This post covers binder design against TUG ubiquitin-like domain-containing protein from Onchocercidae.

Target sequence: MNSVTVICPNSRRCVVKVTPSTQLRKILEEACLKQGFDISTHHLKHQNHTLDLALPFRLTGLPNNATVEMVQSTNVVGGVPVQIHIALQVCL

Starting binder, an antibody Fv numbered sequentially along each chain, with VH as HC and VL as LC: VH: EVQLVESGGGLVQPGGSLRLSCATSGFLFDWHHMSWVRQPPGKALEWLGFIKDELDGETTEYSASVKGRFSISRDNSQSILYLQMNTLRAEDSATYYCARGFSKRGFFKYWGQGTSVTVSS VL: DIVMTQSPSSLAVSAGEKVTMSCKSSQSLFDEDLDQDGLAWYQQKPGQSPKLLIYWASRRQSGVPDRFTGSGSGTDFTLTINGVQAEDLAVYYCKQNDTPLTFGGGTKLELK

Modelled complex:
């Protein structure tokens, strides 16, 4: 059973169970639910690279016990956060 | 800024139908489950059902009180949530709210102002 | 369906007093996957939409004054207001977070 640890903005850690097919968005959703953050305004980083939330875990290159960071999105267009699209190049 | 605005309420006869809308802005609408909650005058809040986000397949669940009569749908391209109410009864008279949690369902951080539905003969 | 029972149905208190109100569920609200109790408290002032006060039984929503404290676990939950102020006059609802979601009947807080 694989897991990912999310470090949240409040410094709390949230361990999320994953399968190879789990989309990274689901990891963000669970961490947000557990810790009271709005998924519309947050994203995930690993080693200072923004992760593509549409990718399944198996395509990210993340190790089985990876630690990722939840950060508040600062890029807002029309009141809606903008996700960064270059996470496919992150060879984790 | 997250905004939820209900519309479409009004007076309707028993057995009639009405469609409510919830126009949304300020968030990624297709990423969120959306709920309908109602409140009869002077009475408690009642959750009616929800529709899942796009990734989870937009499936619906309903409370027993409205299952089979009410239908929740969404238009992700316009960011609008709908409640189709059929076979209306006097006990369906209430203020109707749309609501959104801070992640999936459950903890409703955002509410609309409500739209009033009155079912009377 | 999980039945939520709130008591008392109404309270009358003087400003500055400590208020407690009860919410009991017909079955445990403990979520084993999330290791927390799926219970929320909402405040509804006259003519307004509900406002989330407390989530996960005891976590205060942003912007909620620290005089509001949620406590309890399992089937027995309490909302405490330590030093009631005039703006706290409202109906308070608990809600459990397992589908189908169900609210309690509410506790109306009034000023003597």
């Amino acid at each position: 059973m694989n897991s990912v640890t999310v470090i949240c903005p409040n410094s709390r850690r949230c361990v999320v169970k994953v399968t190879p097919s789990t989309q990274l968005r689901k990891i963000l959703e669970e961490a947000c639910l557990k810790q009271g953050f709005d998924i519309s305004t947050h994203h995930l980083k690993h080693q200072n690279h923004t992760l593509d939330l549409a990718l399944p875990f198996r395509l990210t290159g993340l190790p089985n016990n990876a630690t990722v960071e939840m950060v508040q999105s600062t890029n807002v267009v029309g009141g809606v956060p903008v996700q960064i699209h270059i996470a496919l190049q992150v060879c984790l | 800024e997250v905004q939820l605005v209900e519309s479409g309420g009004g007076l309707v006869q028993p057995g009639g139908s009405l469609r409510l809308s919830c126009a949304t802005s300020g968030f990624l609408f297709d990423w969120h489950h959306m709920s309908w909650v109602r409140q009869p005058p002077g009475k408690a809040l009642e959750w009616l059902g929800f529709i899942k986000d796009e990734l989870d397949g937009e499936t619906t669940e309903y409370s027993a009180s409205v299952k089979g009569r009410f239908s929740i749908s969404r238009d992700n391209s316009q960011s609008i949530l709908y409640l189709q109410m059929n076979t209306l009864r006097a006990e369906d008279s209430a203020t109707y709210y749309c609501a959104r949690g801070f992640s999936k369902r459950g903890f409703f951080k955002y509410w609309g102002q409500g739209t009033s539905v009155t079912v009377s003969s | 369906d999980i039945v939520m029972t709130q008591s008392p149905s109404s309270l009358a208190v003087s400003a500055g007093e400590k208020v407690t109100m009860s919410c009991k569920s017909s079955q445990s609200l403990f979520d084993e996957d999330l290791d927390q109790d799926g219970l929320a408290w909402y405040q509804q002032k006259p003519g307004q939409s509900p406002k989330l006060l407390i989530y996960w039984a005891s976590r205060r929503q942003s912007g909620v004054p620290d005089r509001f404290t949620g406590s309890g676990s399992g089937t027995d939950f309490t909302l405490t207001i330590n030093g009631v102020q005039a703006e706290d006059l409202a109906v308070y609802y608990c809600k459990q977070n397992d589908t189908p979601l169900t609210f309690g009947g509410g506790t109306k807080l009034e000023l003597k």

All the structures and binding effects below were computed, not measured.

## Trial 1: HC p.Phe102Leu, HC p.Ser103Ala, LC p.Leu34Glu

In comparison to the incumbent, here the starting design, the binder carrying HC p.Phe102Leu, HC p.Ser103Ala and LC p.Leu34Glu showed a predicted loss of affinity for the target. In CDR-H3, Phe102 had packed against target Leu33 and Gly36 and paired backbone to backbone with target Ile39, while Ser103 touched target Cys32 and Leu33 and hydrogen-bonded to the backbone of target Glu29. In CDR-L1, Leu34 lay against target Glu30, Leu33 and Lys34. The mutant's pose was too uncertain to read new contacts. A negative charge beside target Glu30 may have hurt, but three swaps came together. The incumbent stayed.

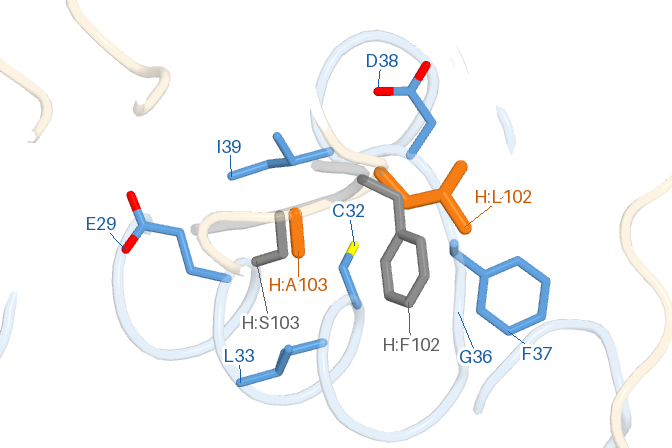
Close-up of HC p.Phe102Leu and HC p.Ser103Ala near target Glu29, Cys32, Leu33 and Ile39, with old side chains gray, new ones orange and target residues blue. These views use one predicted model apiece and draw its polar contacts as dashes; only those that persist from model to model count as bonds in the text.

## Trial 2: HC p.Asp56Ser, HC p.Arg100Tyr

The sequence containing HC p.Asp56Ser and HC p.Arg100Tyr was predicted to bind the target far more loosely. In the incumbent, Asp56 in CDR-H2 formed a salt bridge with target Lys26, though it also sat near the like charge of target Glu29. Arg100 in CDR-H3 formed another with target Asp38. Neither serine nor tyrosine carries a charge to replace these, which probably explains much of the drop. The model gave no dependable placement for the mutant, and the two effects can't be separated. The incumbent was kept.

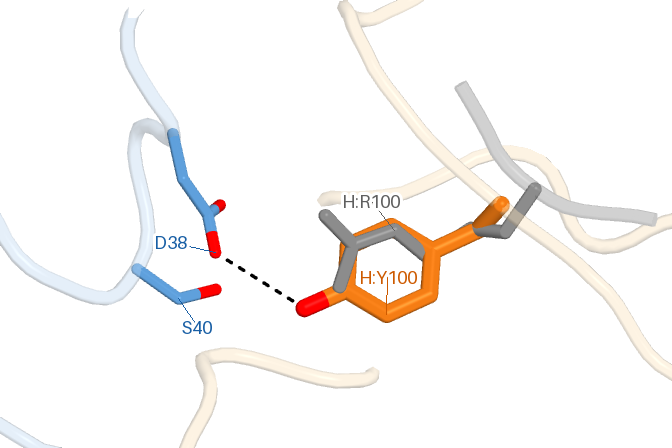
Close-up of HC p.Arg100Tyr with target Asp38 and Ser40.

## Trial 3: HC p.Phe27Asn, HC p.Phe102Ser

Quick pass on HC p.Phe27Asn with HC p.Phe102Ser: predicted to hurt binding badly. Phe27, in CDR-H1, had only grazed target Ser40. Phe102 had much more to lose, with its packing on target Leu33 and Gly36 and its backbone pairing with target Ile39. Serine is small and polar, so it likely made a poor stand-in for an aromatic ring beside a leucine. Still, the pair was tested together and the mutant's contacts couldn't be trusted. The incumbent held its place.

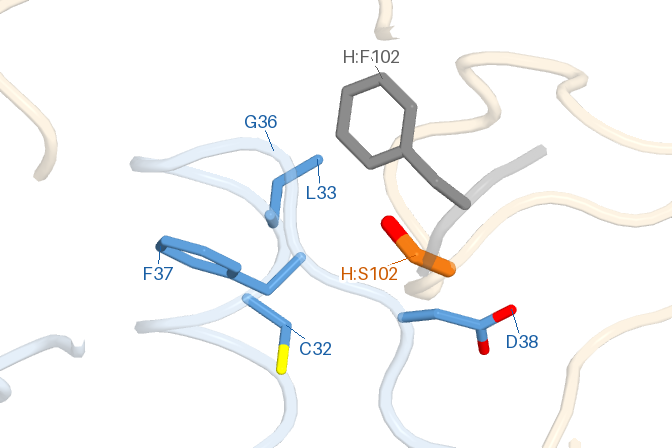
Close-up of HC p.Phe102Ser with target Leu33, Gly36 and Phe37.

## Trial 4: HC p.Ser103Ala

Predicted affinity after HC p.Ser103Ala stood level with that of the incumbent. This swap, already seen in the first trio, was now on its own. Ser103 had used its side chain to hydrogen-bond to the backbone of target Glu29 and had also packed on target Cys32 and Leu33. Alanine gave up the hydrogen bond and kept the packing. The small, greasy methyl group probably suited those two neighbors well enough to offset the loss. With no gain to bank, the incumbent was unchanged.

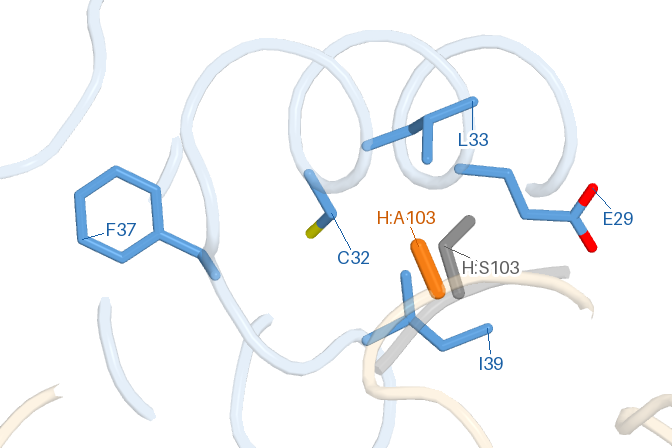
Close-up of HC p.Ser103Ala with target Glu29, Cys32 and Leu33, the old binder laid onto the new pose.

## Trial 5: HC p.Leu55Ile

In comparison to the incumbent, the binder carrying HC p.Leu55Ile showed a large predicted loss of affinity for the target. Leu55 sits in CDR-H2, where it packed across target Gln23, Arg25 and Lys26. Isoleucine has the same number of atoms and is similarly greasy, so the difference may come down to its branching closer to the backbone. That is only a suspicion: the mutant had no reliable pose, and the contacts don't explain so steep a fall. Leu55 stayed in the incumbent.

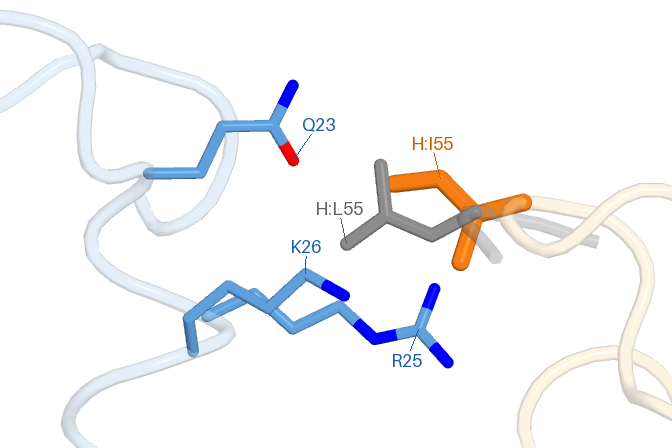
Close-up of HC p.Leu55Ile with target Gln23, Arg25 and Lys26.

## Trial 6: HC p.Leu28Arg, HC p.Trp31Ser, HC p.Phe102Leu

The sequence containing HC p.Leu28Arg, HC p.Trp31Ser and HC p.Phe102Leu was predicted to bind the target far more loosely. Two of these residues are in CDR-H1: Leu28 packed on target Val80, and Trp31 packed on target Arg25 and Leu53 while its backbone hydrogen-bonded to Arg25. Phe102 again contributed its contacts with target Leu33, Gly36 and Ile39. Trading a large tryptophan for a tiny serine likely removed much of the packing, but no single swap can be blamed, and the new pose was unreliable. The incumbent carried on.

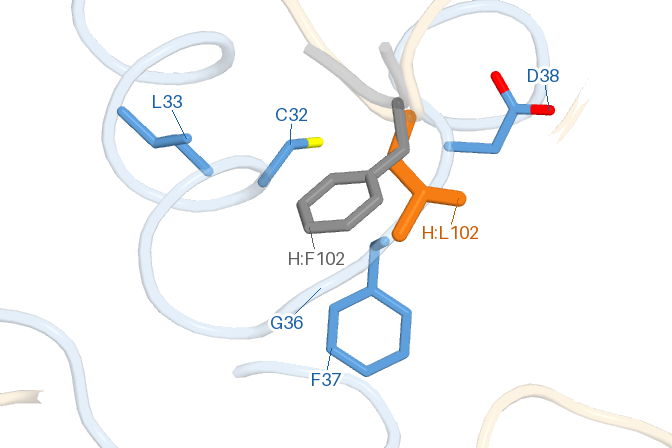
Close-up of HC p.Phe102Leu with target Leu33, Gly36 and Asp38.

## Trial 7: HC p.Lys104Ser

Quick pass on HC p.Lys104Ser: predicted to help binding. Lys104, in CDR-H3, had packed on target Glu29 but also sat close to target Lys26, positive near positive. Serine kept the Glu29 contact without the charge, and relief from that repulsion is a likely reason for the gain. Elsewhere, HC Asp53 added a salt bridge with target Lys26 and HC Lys109 formed one with target Asp38, while HC His32 lost its packing on target Ile39. This mutant became the new incumbent.

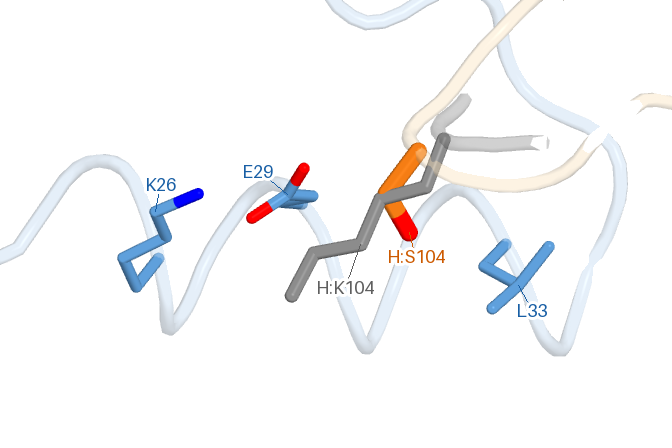
Close-up of HC p.Lys104Ser with target Lys26, Glu29 and Leu33.

## Trial 8: HC p.Asp30Ser, HC p.His33Trp, HC p.Phe102Leu

Predicted affinity after HC p.Asp30Ser, HC p.His33Trp and HC p.Phe102Leu stood below that of the incumbent. In CDR-H1, residue 30 had no steady target contact before or after, and Trp33 made only slight contact with target Lys26 and Glu29, much as His33 had with Lys26. Leu102 kept the backbone pairing with target Ile39 and still packed on Gly36 and Asp38, adding Phe37 but losing Leu33. Losing the aromatic ring beside Leu33 may have mattered, though the swaps weren't separated. The incumbent remained.

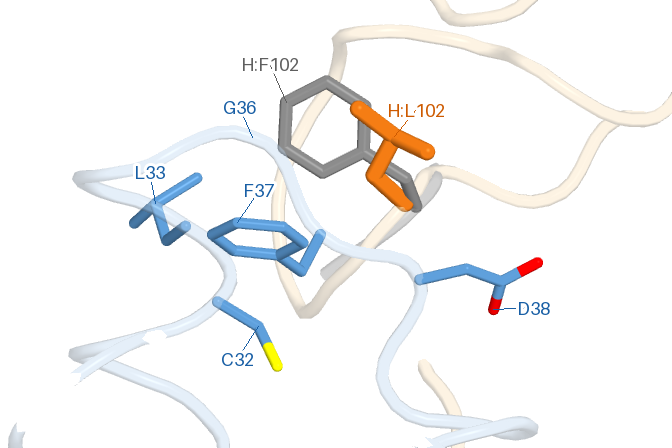
Close-up of HC p.Phe102Leu with target Leu33, Gly36, Phe37 and Asp38.

## Trial 9: HC p.Ser103Ala, LC p.Leu34Asn

In comparison to the incumbent, the binder carrying HC p.Ser103Ala and LC p.Leu34Asn showed a predicted gain in affinity for the target. Ala103 again kept the packing on target Cys32 and Leu33 while losing the hydrogen bond to the Glu29 backbone. In CDR-L1, Asn34 touched target Leu33 and Lys34 only lightly, where Leu34 had packed on Leu33. These contacts don't explain the gain. Ala103 alone had been neutral in an earlier background, which hints at Asn34 or the pairing without settling it. Both swaps went into the new incumbent.

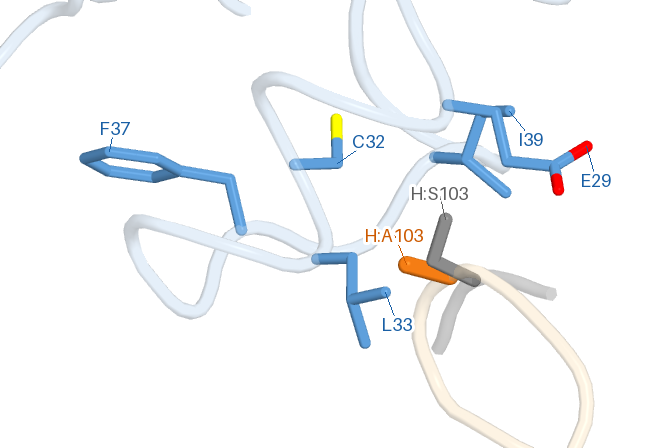
Close-up of HC p.Ser103Ala with target Glu29, Cys32 and Leu33.

## Trial 10: HC p.Phe27Met, HC p.His33Trp, LC p.Leu101Tyr

The sequence containing HC p.Phe27Met, HC p.His33Trp and LC p.Leu101Tyr was predicted to bind the target more tightly. The swapped residues themselves showed little. Met27 lost a faint touch on target Ser40, Trp33 just grazed target Lys26, and LC residue 101, in CDR-L3, had no steady target contact in either version. The visible change was elsewhere: HC Arg105 gained a salt bridge with target Glu29, an attraction of opposite charges that may account for some of the gain. Which swap mattered is unknown. All three were carried into the new incumbent.

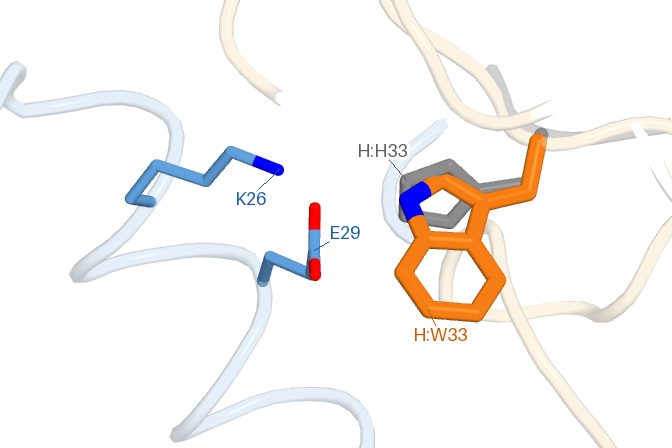
Close-up of HC p.His33Trp with target Lys26 and Glu29.

## Trial 11: HC p.Phe107Ile

Quick pass on HC p.Phe107Ile: predicted to hurt binding badly. Phe107, in CDR-H3, packed on target Leu33, and isoleucine only brushed it. The smaller, non-aromatic side chain probably covered too little of that greasy spot. Other contacts shifted too: HC Arg105 lost its salt bridge with target Glu29, HC Trp31 lost its packing on target Ala54, and HC Ser104 swapped packing on Glu29 for a hydrogen bond. Phe107 stayed in the incumbent.

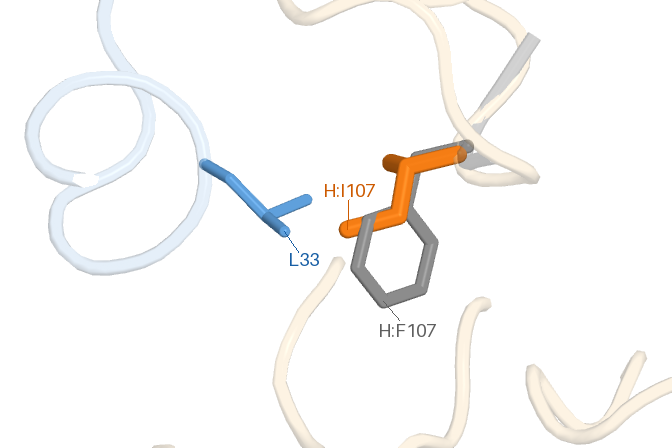
Close-up of HC p.Phe107Ile with target Leu33.

## Trial 12: HC p.Tyr110Trp

Predicted affinity after HC p.Tyr110Trp stood below that of the incumbent. Tyr110, near the end of CDR-H3, both packed on target Asp38 and hydrogen-bonded to it. Tryptophan kept the packing but not the hydrogen bond, and losing that polar contact with an acidic residue likely cost affinity. HC Asp53 also lost its salt bridge with target Lys26, and HC Arg100 its hydrogen bond to target Ser40. New contacts from HC Leu28 to Ser40 and from HC Trp31 to Ile39 didn't make up the difference. The incumbent kept its tyrosine.

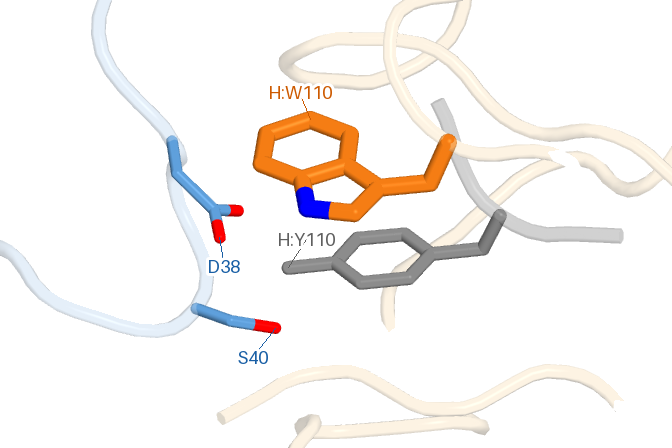
Close-up of HC p.Tyr110Trp with target Asp38 and Ser40.

## Trial 13: HC p.Arg105His, LC p.Tyr55Asn

In comparison to the incumbent, the binder carrying HC p.Arg105His and LC p.Tyr55Asn showed a large predicted loss of affinity for the target. Arg105 had a salt bridge with target Glu29, while His105 only skimmed it. LC Tyr55, a framework residue, had packed on target Gly36, and asparagine made no steady contact. Histidine is mostly uncharged at neutral pH, so a weaker attraction to Glu29 is a plausible part of the loss, but the two swaps weren't tested apart. New packing by HC Phe102 on target Phe37 and LC Arg59 on target Gln35 didn't compensate. The incumbent stood.

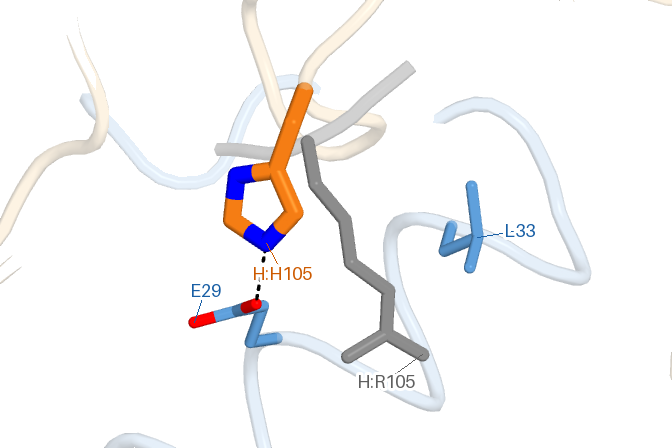
Close-up of HC p.Arg105His with target Glu29 and Leu33.

## Trial 14: HC p.Trp33Asp, HC p.Ala103Ile, HC p.Ser104Met

The sequence containing HC p.Trp33Asp, HC p.Ala103Ile and HC p.Ser104Met was predicted to bind the target far more loosely. In the incumbent, Trp33 grazed target Lys26, Ala103 packed on target Cys32 and Leu33, and Ser104 packed on target Glu29. Isoleucine and methionine are both much bulkier than the residues they replaced, so crowding is a reasonable suspicion. The mutant's pose was too uncertain to confirm it or to divide the blame. The incumbent was retained.

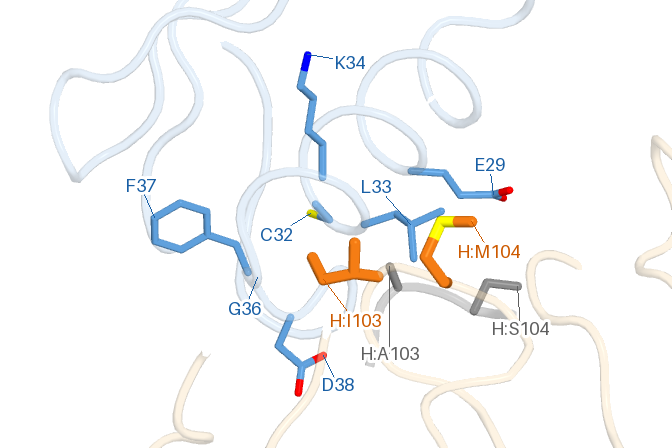
Close-up of HC p.Ala103Ile and HC p.Ser104Met with target Glu29, Cys32 and Leu33, the mutant laid onto the earlier design's pose.

## Trial 15: HC p.Arg100Lys

Quick pass on HC p.Arg100Lys: predicted to be binding-neutral. Arg100 had a salt bridge with target Asp38 and a hydrogen bond to target Ser40. Lys100 showed neither, only a light touch on target Ile39, while HC His32 regained its packing on Ile39. Lysine does keep the positive charge, which may still suit the surroundings of Asp38. The incumbent kept its arginine.

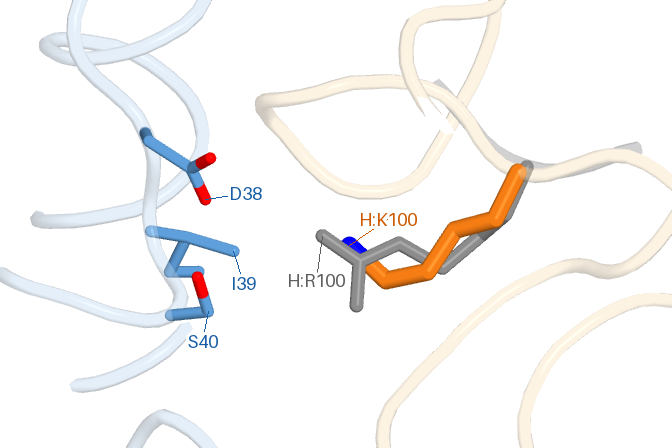
Close-up of HC p.Arg100Lys with target Asp38, Ile39 and Ser40.

## Trial 16: HC p.His32Val, HC p.Leu55Tyr, LC p.Arg59Tyr

Predicted affinity after HC p.His32Val, HC p.Leu55Tyr and LC p.Arg59Tyr stood far below that of the incumbent. Val32 touched target Ile39 and Ser40 only faintly. Tyr55 packed on target Arg25 but lost Gln23 and Lys26, and LC Tyr59, in CDR-L2, lost the hydrogen bond to the backbone of target Lys34. The bulkier ring at 55 probably fitted less well than leucine. HC Asp53 also lost its salt bridge with Lys26, though HC Asp56 gained one with Arg25. The combined swaps leave the main cause open, and the incumbent was unchanged.

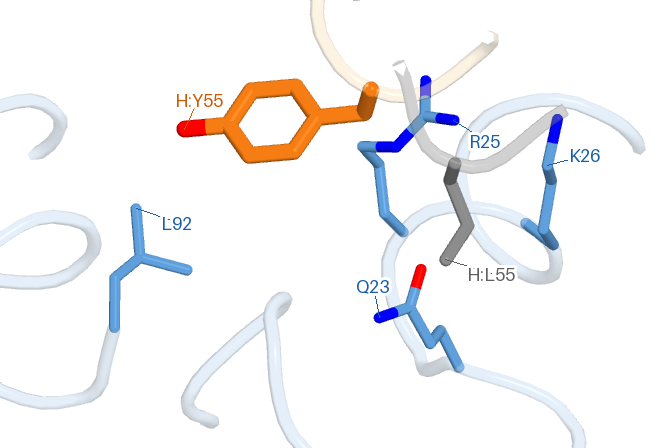
Close-up of HC p.Leu55Tyr with target Gln23, Arg25 and Lys26.

## The final design

The best design overall was the mutant from trial 10, which also carried the swaps kept from trials 7 and 9. It was predicted to bind far more tightly than the starting design.

Final binder, VH and VL: VH: EVQLVESGGGLVQPGGSLRLSCATSGMLFDWHWMSWVRQPPGKALEWLGFIKDELDGETTEYSASVKGRFSISRDNSQSILYLQMNTLRAEDSATYYCARGFASRGFFKYWGQGTSVTVSS VL: DIVMTQSPSSLAVSAGEKVTMSCKSSQSLFDEDNDQDGLAWYQQKPGQSPKLLIYWASRRQSGVPDRFTGSGSGTDFTLTINGVQAEDLAVYYCKQNDTPYTFGGGTKLELK

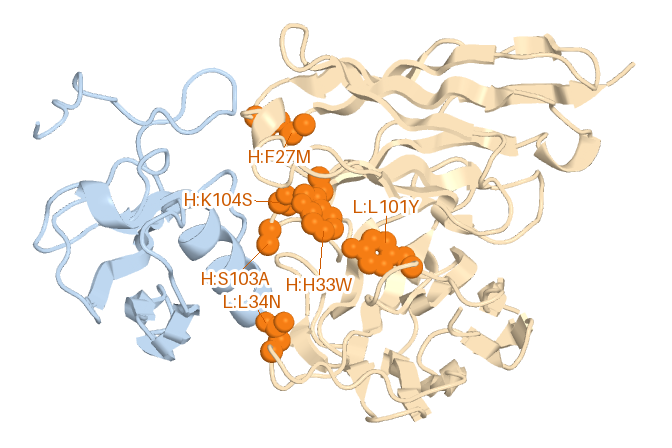
The whole final complex, with the target pale blue, the binder pale orange and the side chains that differ from the start shown as orange spheres.

## What this target wants from a binder

The predictions favor a greasy center ringed by matched charges. Around target Leu33, HC Phe107 should stay aromatic, since isoleucine alone cost a lot. HC Phe102 looks similar, as leucine and serine appeared only in losing combinations, though never alone. HC 103 seems to want something small: alanine matched serine, while isoleucine appeared only in a losing trio.

For target Arg25 and Lys26, the predictions favor leucine at HC 55, where even isoleucine fared badly, with acidic HC Asp53 and Asp56 nearby. Asp56 was swapped only alongside Arg100, so its own weight is uncertain. At HC 104, serine beat lysine, which argues against a positive charge close to Lys26.

Target Asp38 appears to suit a positive charge at HC 100, either arginine or lysine, and tyrosine rather than tryptophan at HC 110. Target Glu29 pairs with HC Arg105, although its replacement was tested only together with LC Tyr55Asn. The gains that came with LC Asn34, HC Met27, HC Trp33 and LC Tyr101 were shared among swaps, so those choices are leads to test one at a time.